# Shaping a minibinder for a bacterial BLUF domain-containing protein

An arginine stands out in the binding site of this bacterial BLUF domain-containing protein, placing a positive charge on a strand beside a largely hydrophobic surface. The starting design, a 70-residue minibinder, meets that surface with two helices.

Target sequence: MKRIRYISSFAKPMTQADIQNIAEQAQQYNKEHGITGMLVASGTLFFQIIEGPEGTIDSLYSNIERDPRHTNVLLLSSESGDIDRICPDWSMHKIDLSLMEQEKVAPIKVLLQMVFTQSQLVENAINALERYAWGEFISIDATE

Starting binder sequence: LSPEMQPVANWGRDFDEKMAERGIKHMPVAEMNLEEKLIAAMDDLPDDIREEEREDRRRGGHHHHRLLLQ

Structure prediction before any mutation:
Amino acid sequence: MKRIRYISSFAKPMTQADIQNIAEQAQQYNKEHGITGMLVASGTLFFQIIEGPEGTIDSLYSNIERDPRHTNVLLLSSESGDIDRICPDWSMHKIDLSLMEQEKVAPIKVLLQMVFTQSQLVENAINALERYAWGEFISIDATE
Amino acid sequence: LSPEMQPVANWGRDFDEKMAERGIKHMPVAEMNLEEKLIAAMDDLPDDIREEEREDRRRGGHHHHRLLLQ
């Protein structure tokens, strides 16, 4: 049994119909493969929990990383062994934060944005270090 | 703290109080990094929607199996 949590963003704007089609495909796939999970949406950012057989979860995550509809996929946690499901009743429980009481979800929205921003800053720093490794220096301007 | 950061600080105090009230040991939110905070907040999301999440090793099911459309 394995459970992962990850964030991602869409590579380009998507319609509500596109998002619904993606969710329905995920629900069908997850049902066929014994996967349960939760999808939390906030603007263009997504947080997902998926849980199921370890080999199946590994294969699904590999497919997600290669999916051109997602960018900046970041794995946040991975748990395996004798663990219980968090979402046993759903092939994919979809939660749209814009439809919820904003006071309750404000911290989640801020945290999701901050983690995404941190991921981008780390990637930029890694790219700068790669250029630095052969004696080239690139000034990285701090942004507001 | 900026006004945008205040909800996270408020959540952190409330989260620590909730866990202590339930007798659940956890890393204090102030000691968590950003990713750990996000995971804790997301795992706690059902409680914030009016359903208590009481997580024991032998729990039965989820009490928040649908998003309420307002």
């Amino acid at each position: 049994m394995k459970r992962i949590r990850y964030i991602s963003s869409f590579a380009k704007p998507m319609t509500q119909a596109d998002i619904q089609n993606i969710a329905e495909q995920a629900q069908q796939y997850n049902k066929e493969h014994g996967i349960t999970g939760m999808l939390v949406a906030s603007g263009t950012l997504f947080f997902q929990i998926i849980e199921g057989p370890e080999g199946t979860i590994d294969s699904l995550y590999s497919n997600i990383e290669r999916d051109p509809r997602h960018t900046n996929v970041l794995l946040l946690s991975s748990e395996s062994g004798d663990i219980d499901r968090i979402c046993p009743d759903w092939s994919m429980h979809k939660i749209d934060l814009s439809l919820m009481e904003q006071e309750k979800v404000a911290p989640i929205k801020v945290l999701l944005q901050m983690v995404f921003t941190q991921s981008q800053l780390v990637e930029n720093a890694i790219n700068a270090l790669e250029r630095y490794a052969w004696g080239e220096f690139i000034s990285i301007d701090a942004t507001e | 703290l900026s006004p945008e950061m205040q909800p996270v600080a408020n959540w952190g105090r409330d989260f620590d109080e909730k866990m202590a009230e339930r007798g659940i040991k956890h890393m204090p939110v102030a000691e968590m990094n950003l990713e750990e905070k996000l995971i804790a907040a997301m795992d706690d999301l059902p409680d914030d929607i009016r359903e208590e999440e009481r997580e024991d090793r032998r729990r039965g099911g989820h009490h928040h199996h649908r998003l309420l459309l307002q």

All structures and binding effects here are computed rather than measured. Each step makes a swap in the reference, meaning the best design so far, and only an improvement is carried forward.

## The start of helix 2

Step 1. What does L to N at binder position 38 do to the strength of the complex?

Result: It is predicted to weaken it greatly. In the reference, L38 sits among the target's F47, L111, L112 and V115. With asparagine, the binder cannot be placed reliably, so its new contacts are unknown. A polar amide probably pays heavily for entering this greasy pocket. Leucine stays.

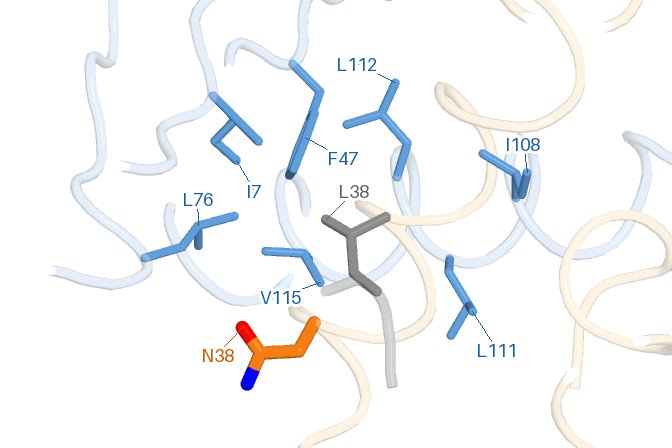
L to N at position 38, overlaid on the reference pose, with the old side chain gray, the new one orange and target residues including F47, L111, L112 and V115 blue. These views use one predicted model apiece and draw its polar contacts as dashes; the text follows the consensus of the predictions, so the two can differ.

Step 2. Is the binder better, worse or equivalent with E to R at position 35?

Result: Equivalent, by prediction. E35 lies against the target's L76 and V115, whereas arginine touches L76 and hydrogen-bonds to the backbone of L75 and L76. The pose shifts, bringing binder R50 onto target W90 and parting binder I39 from target L76. Gains and losses may cancel, and the reference stands.

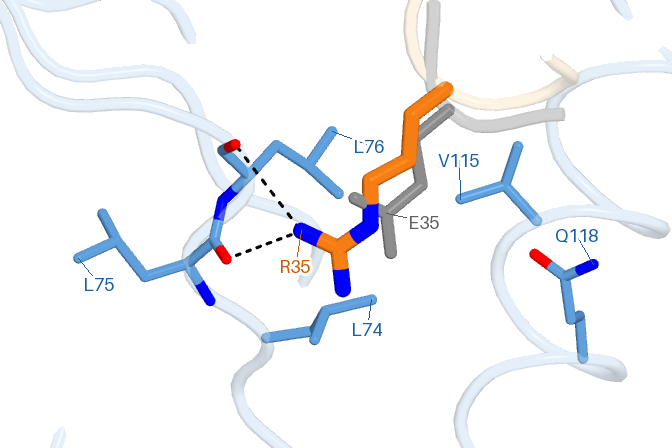
E to R at position 35, with target L75, L76 and V115.

## Helix 1 and the tail

Step 3. If we swap P to L at position 7, does the binder hold the target any differently?

Result: Yes, it is predicted to hold on better. Proline, in helix 1, rests on the target's A106 and P107, while leucine only grazes these and V110. The binder shifts, so that its E4 meets target V110, its L45 meets V40 and its P46 meets W90, while its M5 leaves M114. The benefit may come from this repositioning more than from leucine's own contacts. This variant becomes the reference.

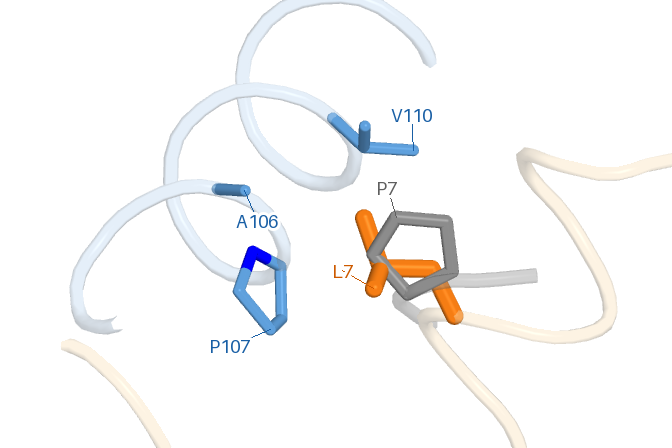
P to L at position 7, with target A106, P107 and V110.

Step 4. Does L to H at position 67 reduce the binder's hold?

Result: No, the computed hold is essentially unaffected. Neither side chain makes lasting contact with the target from this spot in the tail loop, which probably explains the indifference. The reference keeps L67.

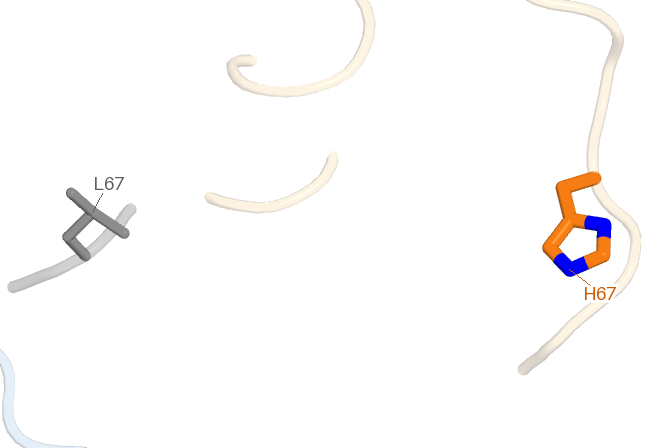
L to H at position 67, with the old binder overlaid on the new pose and no target residue near enough to draw.

## Along helix 2

Step 5. How does L to F at position 45 alter the way the binder recognises the target?

Result: Predicted recognition is about the same. L45 touches the target's V40 and I95, and phenylalanine also reaches M38, L97, M100 and I108. This hydrophobic patch seems to have room for a ring, but wider contact brings no clear advantage. The swap is set aside.

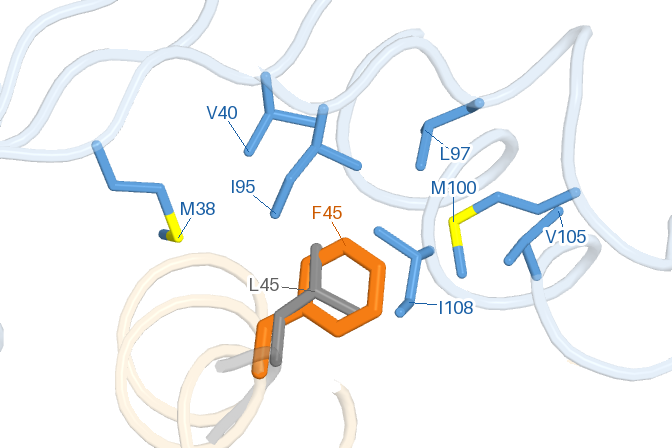
L to F at position 45, with target M38, V40, I95, L97, M100 and I108.

Step 6. What is the verdict on L to E at position 45?

Result: Strongly detrimental in the prediction. Leucine leans on the target's V40 and I95, but the glutamate variant yields no trustworthy pose. The likely cause is the cost of stripping water from a charged group among nonpolar side chains. Leucine remains.

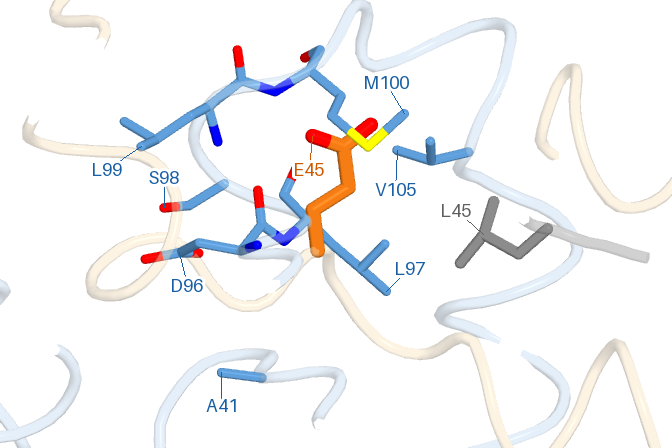
L to E at position 45, overlaid on the reference pose, with target L97, L99, M100 and V105.

Step 7. With L7 now in the binder, what does E to R at position 35 do to the strength of the complex?

Result: Nothing notable is predicted. The pose shifts, and arginine retains glutamate's contact with target L76 while giving up V115. The backbone hydrogen bonds of step 2 do not reappear. Either charge seems acceptable here, and E35 stays.

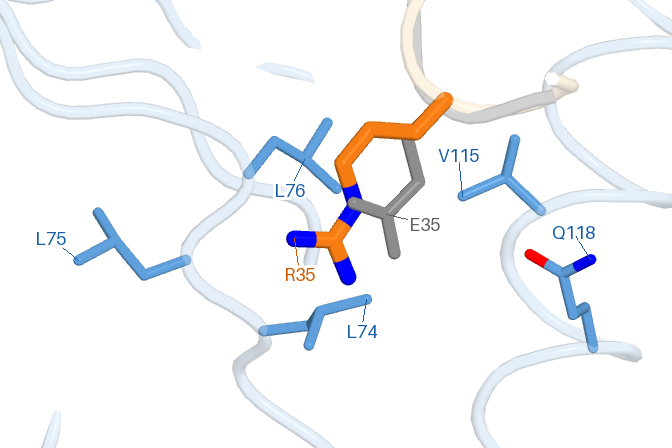
E to R at position 35, with target L74, L75, L76, V115 and Q118.

Step 8. Does I to S at position 39 make a better, worse or equivalent binder?

Result: An equivalent one, as modelled. Isoleucine sits against the target's R5 and L76, while the smaller serine only brushes these and F47. The pose moves, and binder R50 loses both a salt bridge to target D89 and its contact with W90. The contacts do not explain why these losses cost so little. The reference is unchanged.

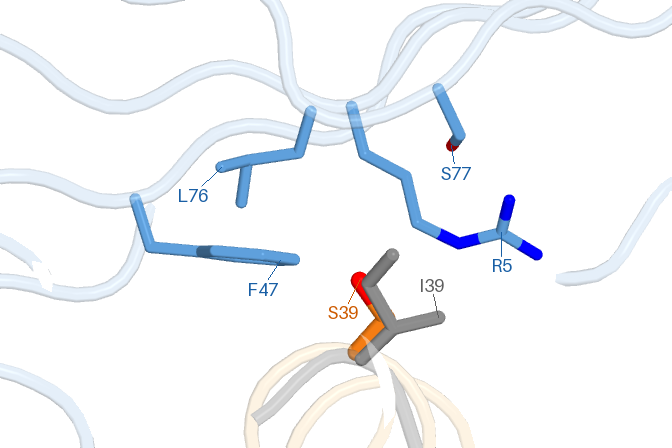
I to S at position 39, with target R5, F47, L76 and S77.

Step 9. If we swap P to A at position 46, does the binder's hold change?

Result: Yes, it is expected to hold on better. Proline touches the target's M38 and W90, and alanine keeps only M38. Meanwhile binder I49 gains target W90 and binder R50 gains P88, although binder L45 loses V40. Proline lacks the backbone NH that helices use for hydrogen bonding, so alanine may let helix 2 settle more comfortably against this target loop. The new reference carries L7 and A46.

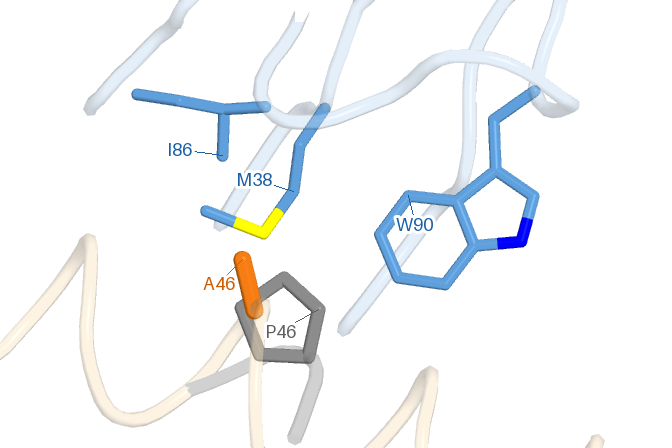
P to A at position 46, with target M38, I86 and W90.

Step 10. Does I to L at position 49 loosen the binder's grip?

Result: No, the predicted grip is much the same. Isoleucine contacts the target's W90, H93 and I95, and leucine preserves W90 and I95. These side chains match in size and hydrophobicity, which appears to matter more than where they branch. I49 is retained.

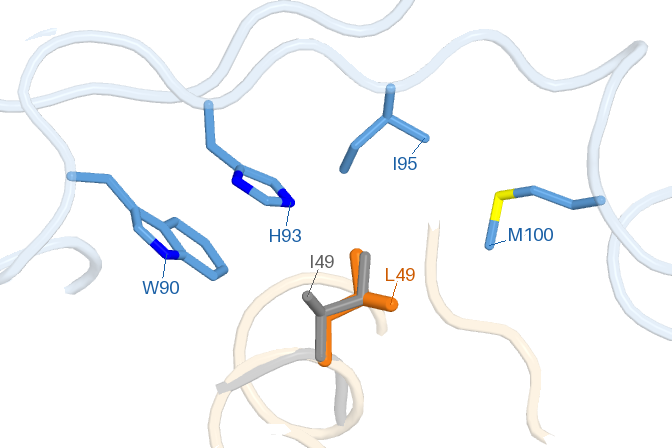
I to L at position 49, with target W90, H93, I95 and M100.

## Facing the target's helix

Step 11. How does V to I at binder position 8 affect recognition of the target?

Result: Modelled recognition is unchanged. From helix 1, both side chains nestle against the target's V110, L111 and M114. Isoleucine's extra carbon finds no new partner, suggesting that valine already covers this patch adequately. V8 stays.

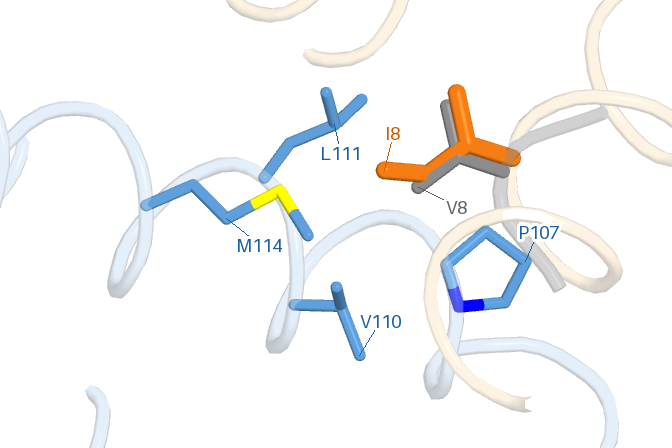
V to I at position 8, with target P107, V110, L111 and M114.

Step 12. What is the verdict on A to G at binder position 41?

Result: Neutral, by prediction. Alanine, in helix 2, skims the target's I108 and L111, and glycine skims only I108. Elsewhere, binder E35 picks up target V115 and binder L45 loses I108. The alanine methyl group seems to contribute little, but removing it brings no gain, so the reference stands.

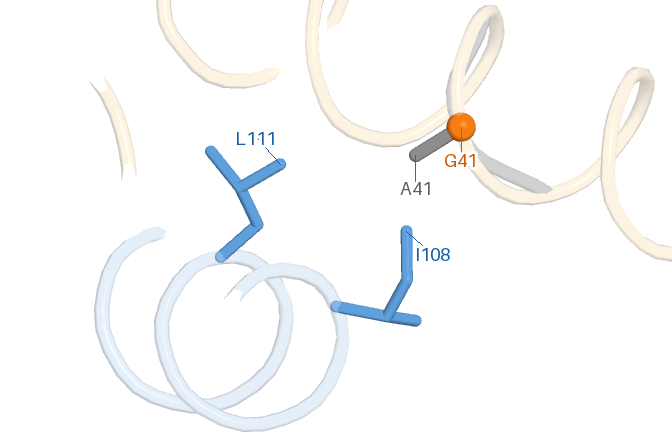
A to G at position 41, with target I108 and L111.

Step 13. What does A to T at binder position 41 do to the strength of the complex?

Result: Nothing notable happens to the computed strength. Threonine turns alanine's light touch on target I108 and L111 into fuller contact, and binder L7 settles against target A106. Together with step 12, this suggests that the position tolerates a range of small residues. Alanine stays.

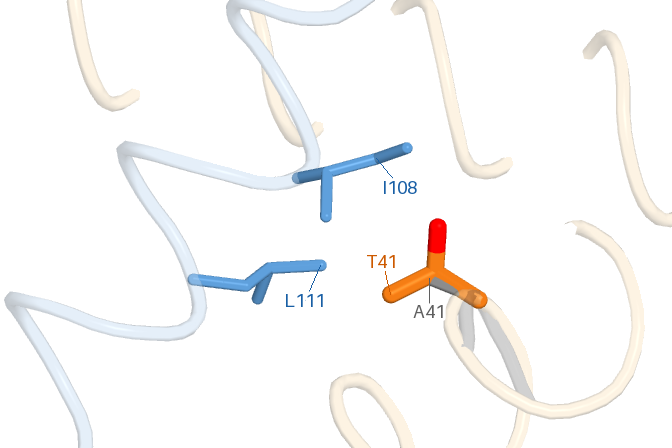
A to T at position 41, with target I108 and L111.

## The tail and helix 2

Step 14. Is the binder better, worse or equivalent with L to A at position 69?

Result: Equivalent, in the prediction. Leucine reaches from the tail loop to the target's L99 and M100, while alanine makes no persistent contact. Pinning down a flexible tail costs entropy, which may offset what those contacts offer. The swap is not kept.

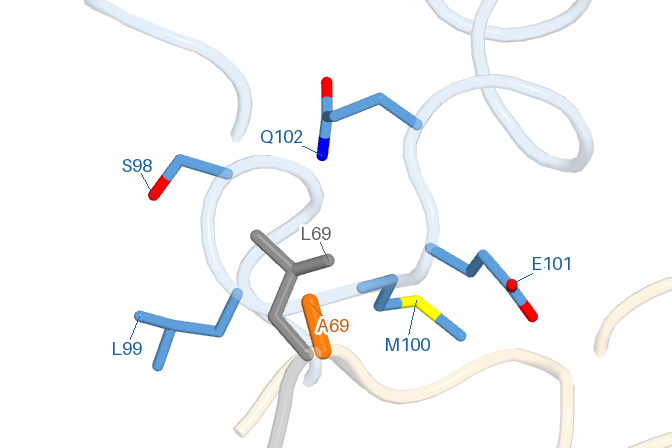
L to A at position 69, with target L99, M100 and E101.

Step 15. If we swap L to H at position 45, does the binder hold on any differently?

Result: Yes, its predicted hold is weaker. In the current reference, leucine lies against the target's I95 and I108. Histidine keeps I108 but trades I95 for M100, and binder R50 gains a hydrogen bond to the backbone of target I86. Since phenylalanine is tolerated and glutamate is not, polarity is a likelier cause than ring size. L45 remains.

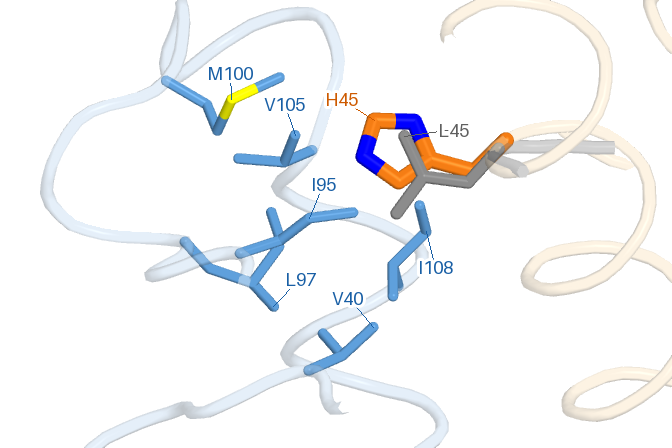
L to H at position 45, with target V40, I95, M100 and I108.

Step 16. Does L to F at position 34 reduce how well the binder holds the target?

Result: No, the modelled hold is about the same. At the start of helix 2, both side chains rest on target M114, and with phenylalanine, binder E35 also meets target V115. Either hydrophobic shape appears to suit the flexible methionine. The reference keeps L34.

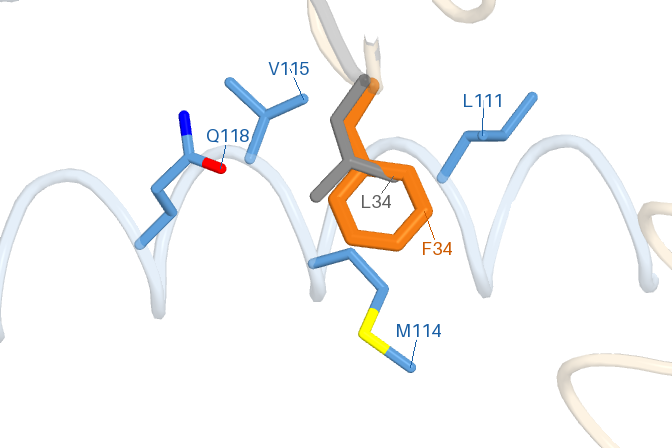
L to F at position 34, with target L111, M114, V115 and Q118.

## The whole interface

The best design combines P to L at position 7 with P to A at position 46, and it is predicted to bind far better than the starting design, in a confidently modelled pose.

Final binder sequence: LSPEMQLVANWGRDFDEKMAERGIKHMPVAEMNLEEKLIAAMDDLADDIREEEREDRRRGGHHHHRLLLQ

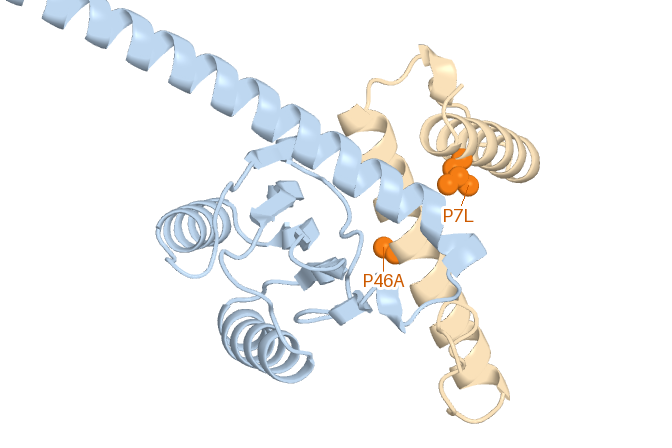
The final complex, with the target pale blue, the binder pale orange and the side chains changed from the start, L7 and A46, as orange spheres.

The predictions favor a hydrophobic face on helix 2, with the clearest evidence at binder positions 38 and 45. Leucine at 38 suits the pocket formed by target F47, L111, L112 and V115. Position 45, near target I95 and I108, accepts leucine or phenylalanine. Binder positions 8, 34 and 49 extend the nonpolar contact, and each tolerates the hydrophobic alternative tried.

Other binder contacts appear in the model but are untested: W11 against target P107 and L111, M42 against target V40, F47 and I108, a salt bridge from D43 to target R5, and a hydrogen bond from E53 to target W90. Binder positions 35, 39, 41, 67 and 69 are indifferent to the swaps tried, so added contact alone is a poor guide.

Above all, the predictions favor leucine at 7 and alanine at 46 over helical prolines, perhaps because the helices then sit better on the target, and they favor keeping polar or charged side chains away from positions 38 and 45.